# Nanobody variants against 2-phospho-L-lactate guanylyltransferase

The target was a 2-phospho-L-lactate guanylyltransferase from Actinomycetes, possibly a single domain of it. The site was a surface of β-strands and adjoining loops, with exposed hydrophobic side chains among acidic ones.

Target sequence: MQGTVYTFETDSREGVVLLDDGSPVPFDAAAFDAGGMRFLRPGQRVRMTLDPAGGRVVLVTLHTLPDPLR

Starting nanobody (VHH): QVQLQESGGGLVQAGGSLRLSCTTSGFTSNNYIVSWFRQAPGEEREFVGAILRNYDNTYYADSVKGRFTISRDNAKNTFYLQMNSLKTEDTAVYYCAAYILEYNRPMDYAYWGQGTQVTVSS

Backbone model:
């Protein structure tokens, strides 16, 4: 799913994405690190992948980037 | 217990201005988002904009960008929606909502106000 970065904390690497309907979706450092970005800025468009079981964000990256290799 | 209360709605002519207030109480931390939504009769609820309590970070829907401004007064636990250049399509019930940031949890808005009516006449 896609959204716009609302906040990003550089020290903790956590943040919030707003979906187009205004729903806030938090992400943690593990989800950020999986996305291969150095940092995010408010206003950037991102895509997110959810854990199939629980709706937790497991990846966040720029919407135009491919999933990083592990 | 967390509570939100909107106020400041009313009747205003197109091109006019109105300021809504959302007073919050009962939060145990300052790490939360306050958002404004609106709903016209027979329509789905529409996002208007958001502000983070801890930071001056704001975000607006395209339909209101440049006309609406969200601000806060932390001493009063109050958030404001300043609405300028109002149009008849801005007529709706306006809600404030709050979400407490817990970065490892699925999200819904946890707390909602009861709404305040804004009517814009031509």
């Amino acid at each position: 799913m896609q959204g716009t970065v609302y906040t990003f904390e550089t020290d903790s690497r956590e943040g919030v994405v707003l979906l187009d309907d205004g729903s806030p979706v938090p992400f943690d450092a593990a989800a950020f690190d999986a996305g291969g970005m150095r940092f995010l800025r408010p206003g950037q468009r991102v895509r997110m992948t959810l854990d199939p079981a629980g709706g937790r964000v497991v990846l966040v990256t720029l919407h135009t980037l491919p999933d990083p290799l592990r | 217990q967390v509570q939100l209360q909107e106020s400041g709605g009313g009747l205003v002519q197109a091109g006019g201005s109105l300021r809504l207030s959302c007073t919050t109480s009962g939060f145990t931390s300052n790490n939360y988002i306050v958002s404004w939504f609106r709903q016209a009769p027979g329509e789905e609820r529409e996002f208007v904009g958001a502000i983070l309590r801890n930071y001056d970070n704001t975000y607006y829907a395209d339909s209101v960008k440049g006309r609406f401004t969200i601000s806060r007064d932390n001493a009063k636990n109050t958030f404001y929606l300043q609405m300028n250049s109002l149009k008849t399509e801005d007529t709706a019930v306006y809600y404030c909502a709050a979400y407490i940031l817990e970065y490892n949890r699925p999200m819904d808005y946890a707390y909602w106000g009861q709404g305040t009516q804004v009517t814009v006449s031509s």

All structures and binding effects described here were computed, and none was measured at the bench. Numbering runs sequentially along each chain and follows no antibody scheme.

In the starting design, the binder's CDR2 gathered around target Y6, with backbone hydrogen bonds from I51, L52 and N57 and packing from L52, N57 and Y59. Binder I33, in CDR1, also lay against that tyrosine. CDR3 covered target E14 to V16 and P24 to D28, while framework residue F47 rested on target D21 and G22. This design served as the first lead.

## CDR2 and CDR3, from rim to center

T58M+R105H was predicted to bind more weakly than the starting design. Both binder positions had been peripheral, with T58 in CDR2 grazing target Y6 and R105 in CDR3 grazing target P26. The variant could not be placed reliably on the target, and such light contacts did not explain the loss.

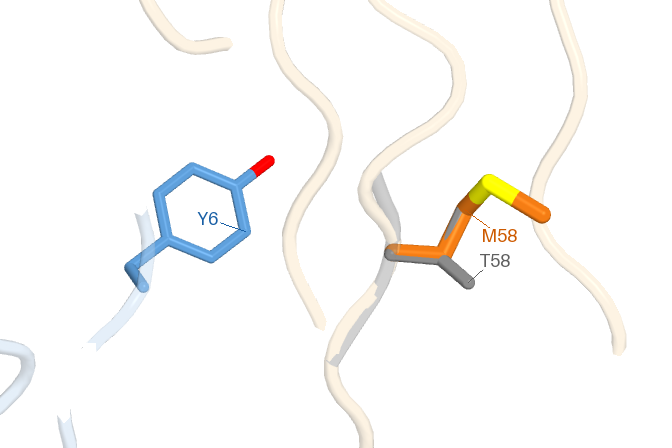
T58M beside target Y6, overlaid on the earlier pose, with the old side chain gray, the new one orange and the target blue. The close-ups each come from a single predicted structure, whose polar contacts are dashed; only those that persist from model to model count as bonds in the text.

N104G, in CDR3, was computed to be unfavorable. The asparagine had only brushed target D28 and R56, yet the glycine variant had no dependable binding pose. Glycine makes a loop more flexible, which may have been costly in this background.

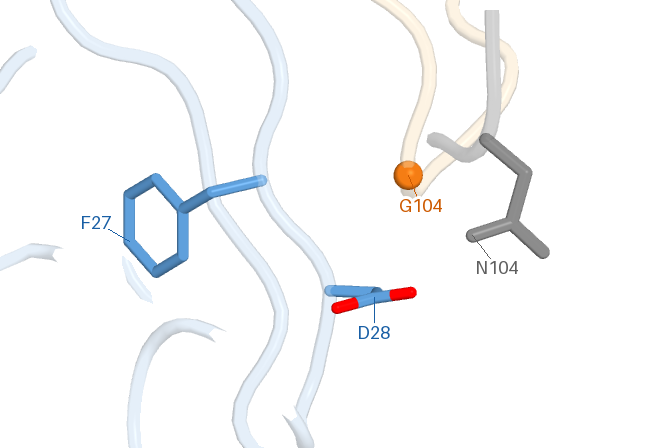
N104G overlaid on the earlier pose, near target F27 and D28.

The CDR2 change L52Y was predicted to be damaging. Leucine had packed against target Y6 and T7 while its backbone hydrogen-bonded to Y6. No convincing complex emerged with tyrosine, suggesting that a large, rigid ring fitted poorly where the two chains approached so closely.

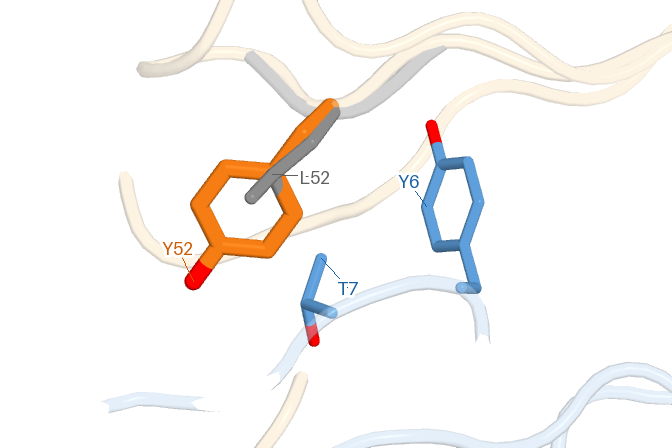
L52Y superimposed on the earlier pose, with target Y6 and T7.

With Y103T, the nanobody was predicted to bind more weakly. This CDR3 tyrosine had spread across target E14, G15, P26, F27 and D28. A short, branched threonine could hardly span the same surface, although the variant's pose was too uncertain to show whether that was the cause.

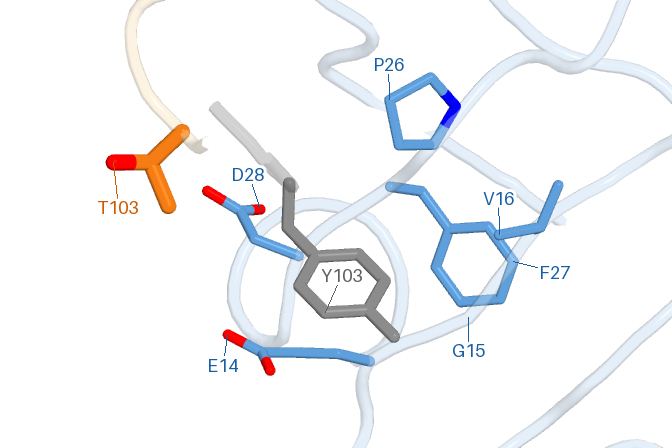
Y103T on the earlier pose, among target E14 to V16 and P26 to D28.

T58P+N104G was predicted to be advantageous and became the current lead. Both positions stayed at the rim, binder P58 near target Y6 and binder G104 near target D28 and R56. Elsewhere, binder I33 exchanged target V16 for P24, binder Y55 gained packing on target T7 but lost its hydrogen bond to E9, and binder I51 lost its backbone bond to target Y6. Since N104G alone had been unfavorable, the benefit presumably came from the proline or from the combination. Proline restricts the backbone and may have helped to shape CDR2.

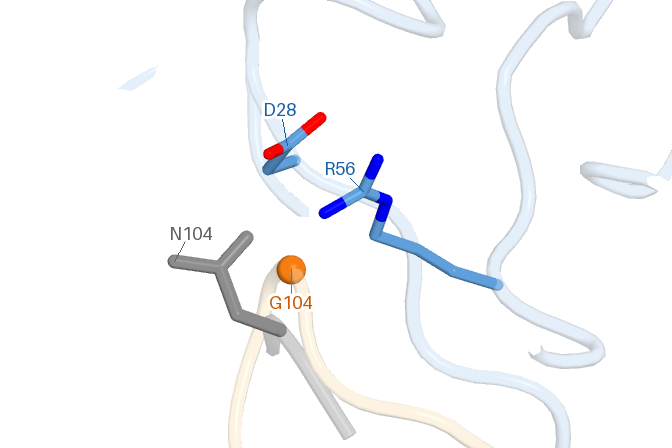
N104G with target D28 and R56.

Y103R was computed to be unfavorable against the current lead. Arginine formed a salt bridge with target E14 but gave up the ring's packing on target G15, P26, F27 and D28. Contacts from binder Y55 to target T7 and from binder M107 to target V25 also disappeared. An exposed charge pair, competing with water, apparently did not make up for these losses.

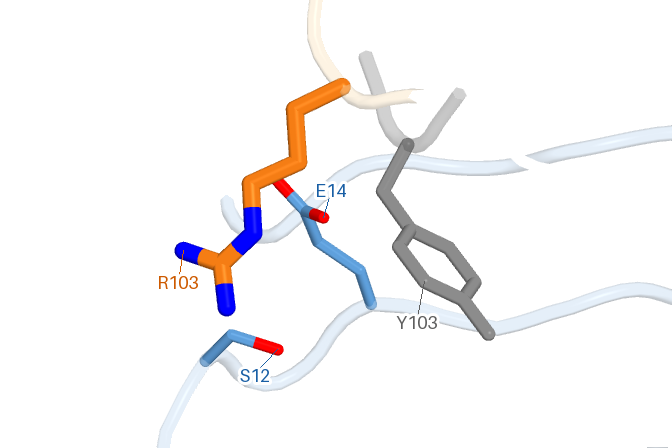
Y103R near target S12 and E14, with the old binder overlaid on the new pose.

## Around target Y6, V16 and L18

The CDR2 pair L52K+Y59V was predicted to bind more weakly. Lysine kept the backbone bond and packing at target Y6 but lost T7, while valine still reached target Y6 and L18. New contacts from binder I33 to target V16 and binder Y55 to target Y6 did not compensate. Either the charge at position 52 or the smaller side chain at 59 could have been responsible.

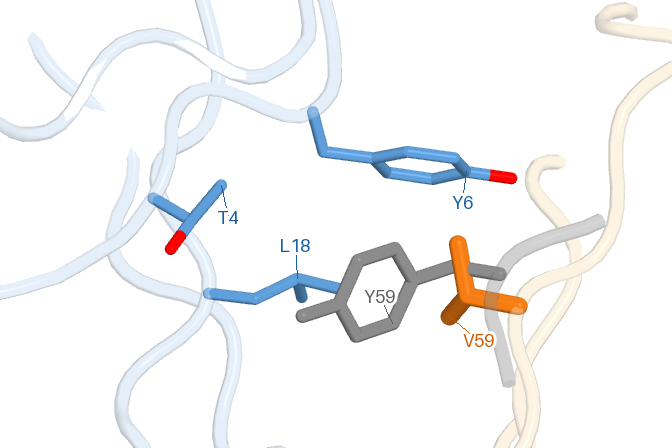
Y59V facing target T4, Y6 and L18.

L101D+R105D, both in CDR3, was predicted to be severely damaging. Binder L101 had covered target V16, and binder R105 had skimmed target R56. The variant found no reliable pose. A carboxylate is a poor partner for valine, and the added negative charge may have been repelled by this acidic site, but the two changes were not separated.

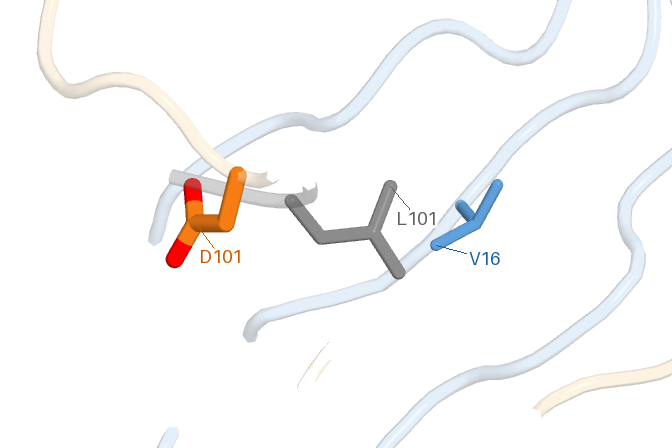
L101D laid onto the earlier pose beside target V16.

For I51M+Y59L, the computed effect was unfavorable. Methionine, like the isoleucine before it, made only glancing contact with target Y6. Leucine preserved the packing on target Y6 and L18, and binder Y55 gained contact with target Y6. With so little altered in CDR2, the contacts offered no clear explanation.

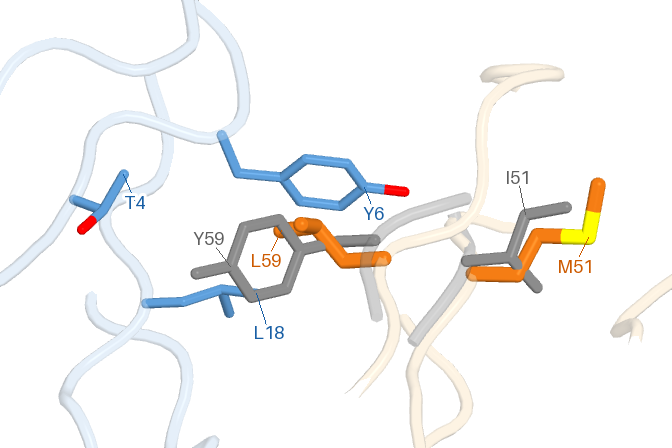
Y59L and I51M with target T4, Y6 and L18.

I33Y+Y55W was predicted to bind far more weakly than the current lead. Binder I33 had lain against both target Y6 and P24, bridging the patches held by CDR2 and CDR3, and binder Y55 had rested on target T7. Enlarging both left no trustworthy pose. Crowding was a plausible cause, though it could not be assigned to either residue.

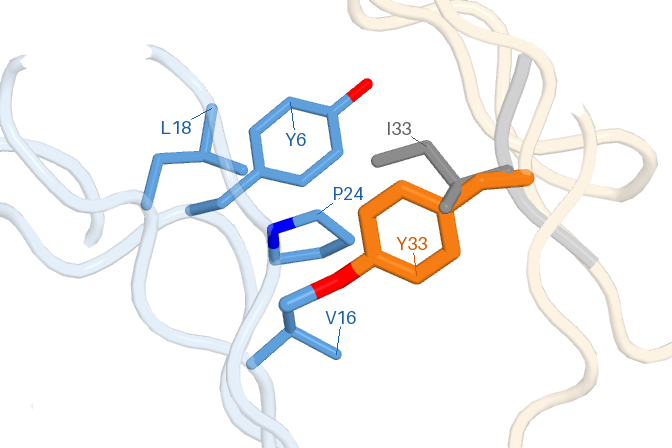
I33Y among target Y6, V16, L18 and P24.

The single change A50F was computed to be strongly unfavorable. Alanine, at the start of CDR2, had scarcely reached target Y6, and the phenylalanine variant could not be positioned with confidence. The light contact probably did not signal spare room, since a space that holds a methyl group may be much too tight for a ring.

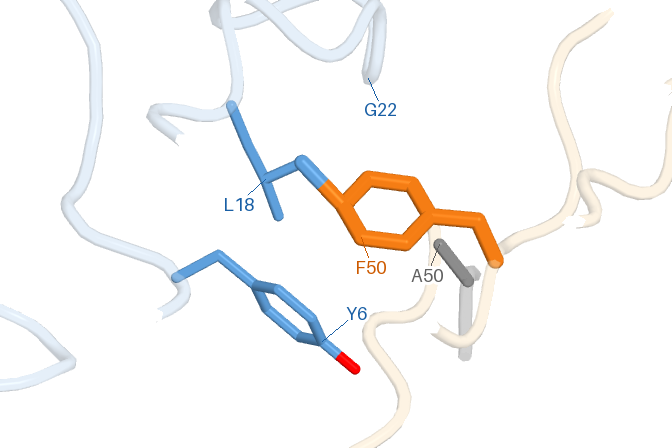
A50F with target Y6, L18 and G22.

L52A+Y59F was predicted to be damaging. Alanine retained the interactions with target Y6 but lost T7, while phenylalanine added target T4 to Y6 and L18. Hydrogen bonds appeared from binder I51 and N57 to target Y6 and from binder Y55 to target E9. However, binder I33 left target P24 and binder Y103 left target P26 and F27, so the gains around CDR2 may have come at the expense of packing across the site.

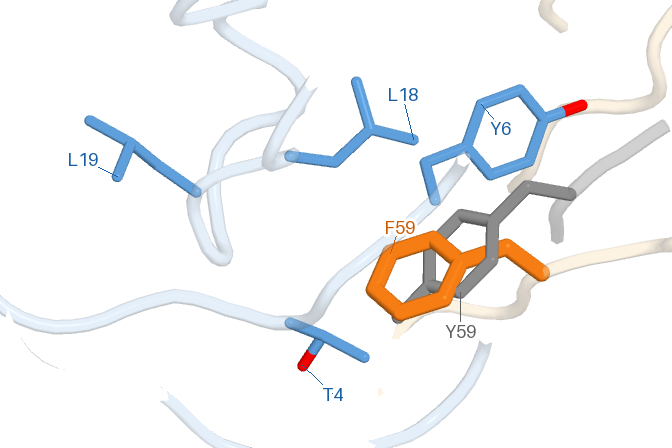
Y59F beside target T4, Y6, L18 and L19.

## The binder's aromatic contacts

Y103A was predicted to be tolerated, about level with the current lead, and was not carried forward. Alanine made no lasting target contact, and the binder shifted. It gained hydrogen bonds from I51, Y59 and Y109 to target Y6, T4 and G22, respectively, while its I33 and Y55 slipped off target P24 and T7. That rearrangement may have offset the missing ring in a way that the threonine and arginine variants had not.

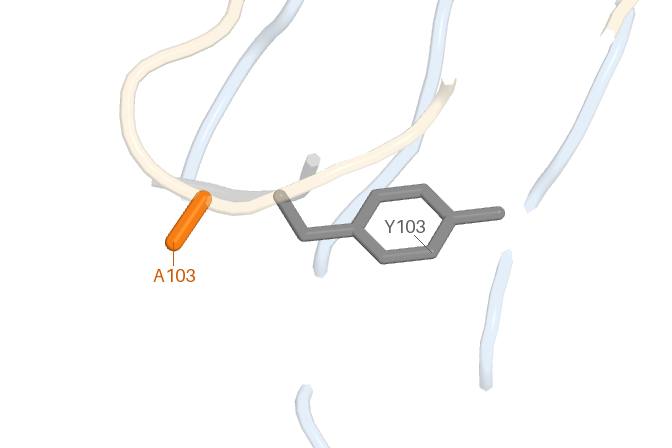
Y103A with the old binder laid onto the new pose and no target residue near enough to draw.

Y59G+Y99W left predicted binding essentially unchanged, and the current lead was retained. Glycine gave up the packing on target L18 and only grazed Y6, while tryptophan in CDR3 stayed on target P24. Binder F37 gained target G22, but binder F47 and L101 lost target D21 and V16, respectively. Either the ring at 59 was dispensable or the larger ring at 99 compensated for it.

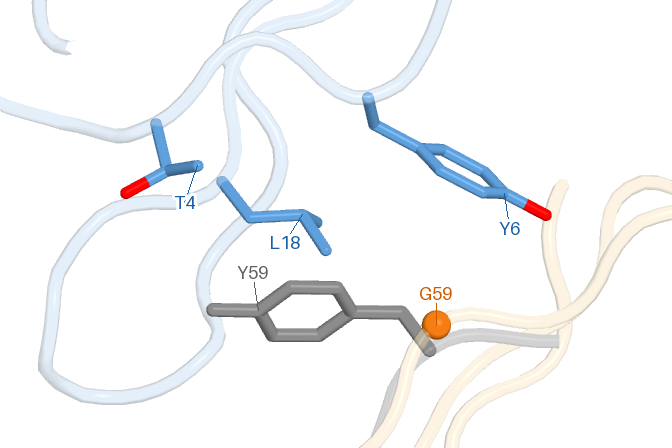
Y59G opposite target T4, Y6 and L18.

L52I+Y59R was computed to be neutral and was not adopted. Isoleucine kept all of leucine's interactions with target Y6 and T7 and also reached V16. Arginine lay against target Y6 and L18, plausibly using its aliphatic stem in place of the ring. The preserved packing was consistent with the unchanged outcome.

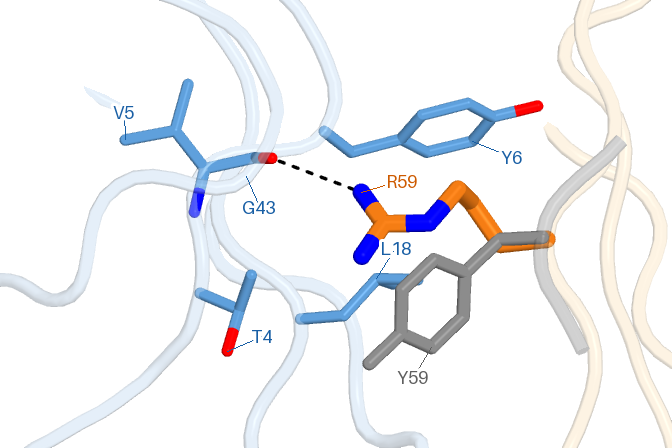
Y59R with target T4, V5, Y6, L18 and G43.

## CDR3 between target P26 and the G55 loop

P106V was predicted to bind more tightly and joined T58P+N104G in the current lead. Proline had rested on target G54, whereas valine packed against target L50 and G55 and made a backbone-to-backbone hydrogen bond with G55. Binder G104 formed a similar bond with target P26. Proline lacks an amide hydrogen, so replacing it probably let this stretch of CDR3 pair with the target's main chain. Meanwhile, binder L101 moved from target V16 to P24, binder Y55 gained target Y6, and binder M107 lost target V25.

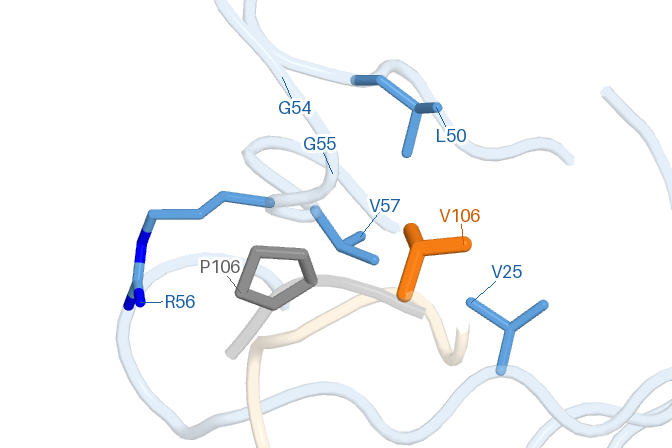
P106V among target V25, L50 and G54 to V57.

Y103F+R105E was computed to be unfavorable. Glutamate replaced a like-charge approach to target R56 with a salt bridge, and phenylalanine kept most of the tyrosine's footprint, exchanging target D28 for V16. However, the backbone bond between binder G104 and target P26 was lost. That bond or the tyrosine hydroxyl may have mattered more than the new charge pair.

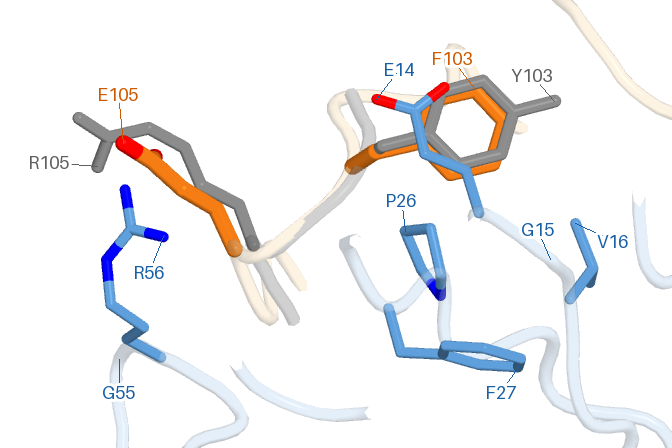
Y103F and R105E with target E14 to V16, P26, F27, G55 and R56.

M107P was predicted to be advantageous and was added to the current lead. Methionine had made only marginal contact with target P24, whereas proline nestled against both P24 and P26. Its compact ring appeared to suit the two target prolines, and it may also have steadied CDR3.

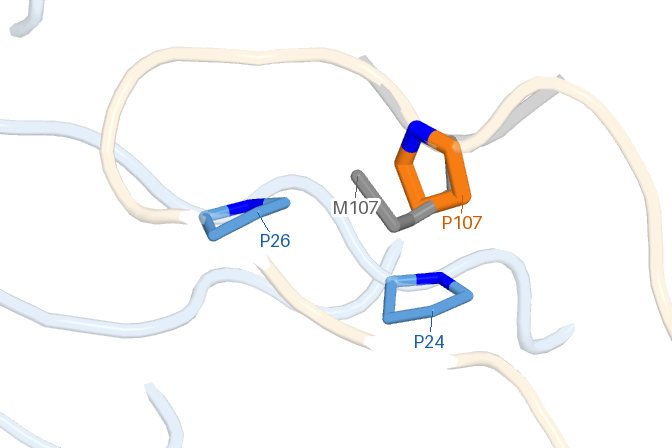
M107P beside target P24 and P26.

## CDR2 at target Y6 and T7

With L52D, the design was predicted to bind more weakly. Aspartate kept the backbone bond and packing at target Y6, and binder N57 gained a hydrogen bond and packing there. However, binder I33, Y55 and Y59 lost their contacts with target P24, Y6 and T4, respectively. Partly burying a carboxylate beside an aromatic ring was probably costly and may have unsettled the neighboring residues.

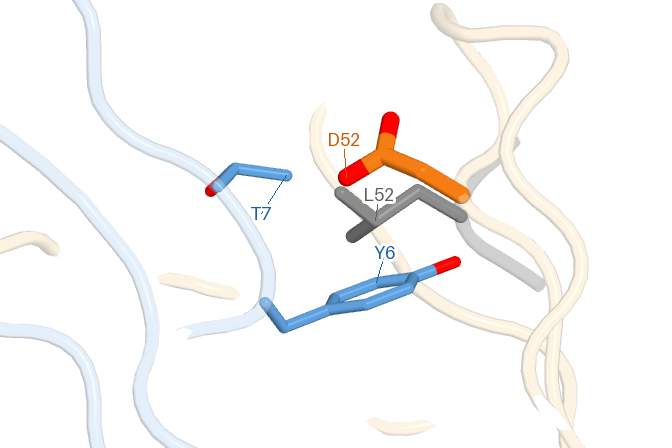
L52D next to target Y6 and T7.

## The interface as a whole

The best design carried T58P+N104G+P106V+M107P. It was predicted to bind far more tightly than the starting design, and its interface was modelled with confidence.

Final sequence: QVQLQESGGGLVQAGGSLRLSCTTSGFTSNNYIVSWFRQAPGEEREFVGAILRNYDNPYYADSVKGRFTISRDNAKNTFYLQMNSLKTEDTAVYYCAAYILEYGRVPDYAYWGQGTQVTVSS

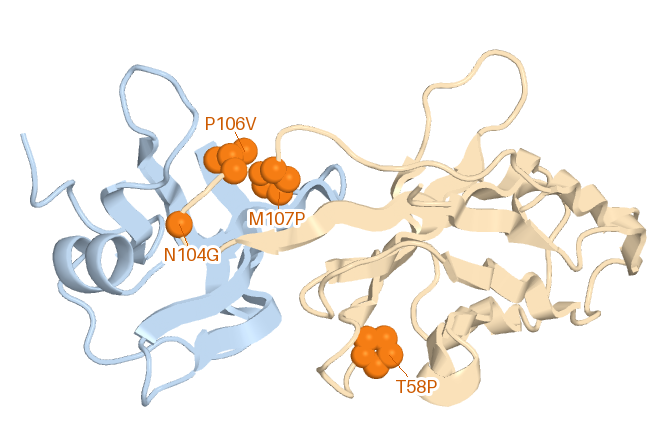
The final complex, with the target pale blue, the binder pale orange and the side chains that differ from the start as orange spheres.

The predictions favored a binder that held two patches, one around target Y6 and the other around target P24 and P26. At the first, binder L52 and N57 supplied backbone hydrogen bonds, while I33, L52, Y55 and Y59 enclosed the target's ring. Position 52 did best with a medium-sized aliphatic side chain, leucine or isoleucine. Position 59 appeared more permissive, although it was only varied in pairs. Proline at 58 was favored together with glycine at 104.

At the second patch, the predictions favored nonpolar packing from binder Y99, L101 and P107 onto the target prolines. They also favored a CDR3 backbone able to hydrogen-bond, with binder G104 meeting target P26 and V57, and binder V106 meeting target G55 while packing on L50. Proline thus suited position 107, whereas valine suited 106. Tyrosine at 103 gave broad coverage, though alanine matched it in a shifted pose.

The predictions argued against aromatic bulk at binder positions 50 and 52, aspartate at 52, and threonine or arginine at 103. Enlarging 33 and 55 together, or making 101 and 105 acidic together, was strongly disfavored. Designs that gained a salt bridge while losing packing or a backbone bond also fell behind, so close nonpolar fit and main-chain pairing were the features most worth preserving.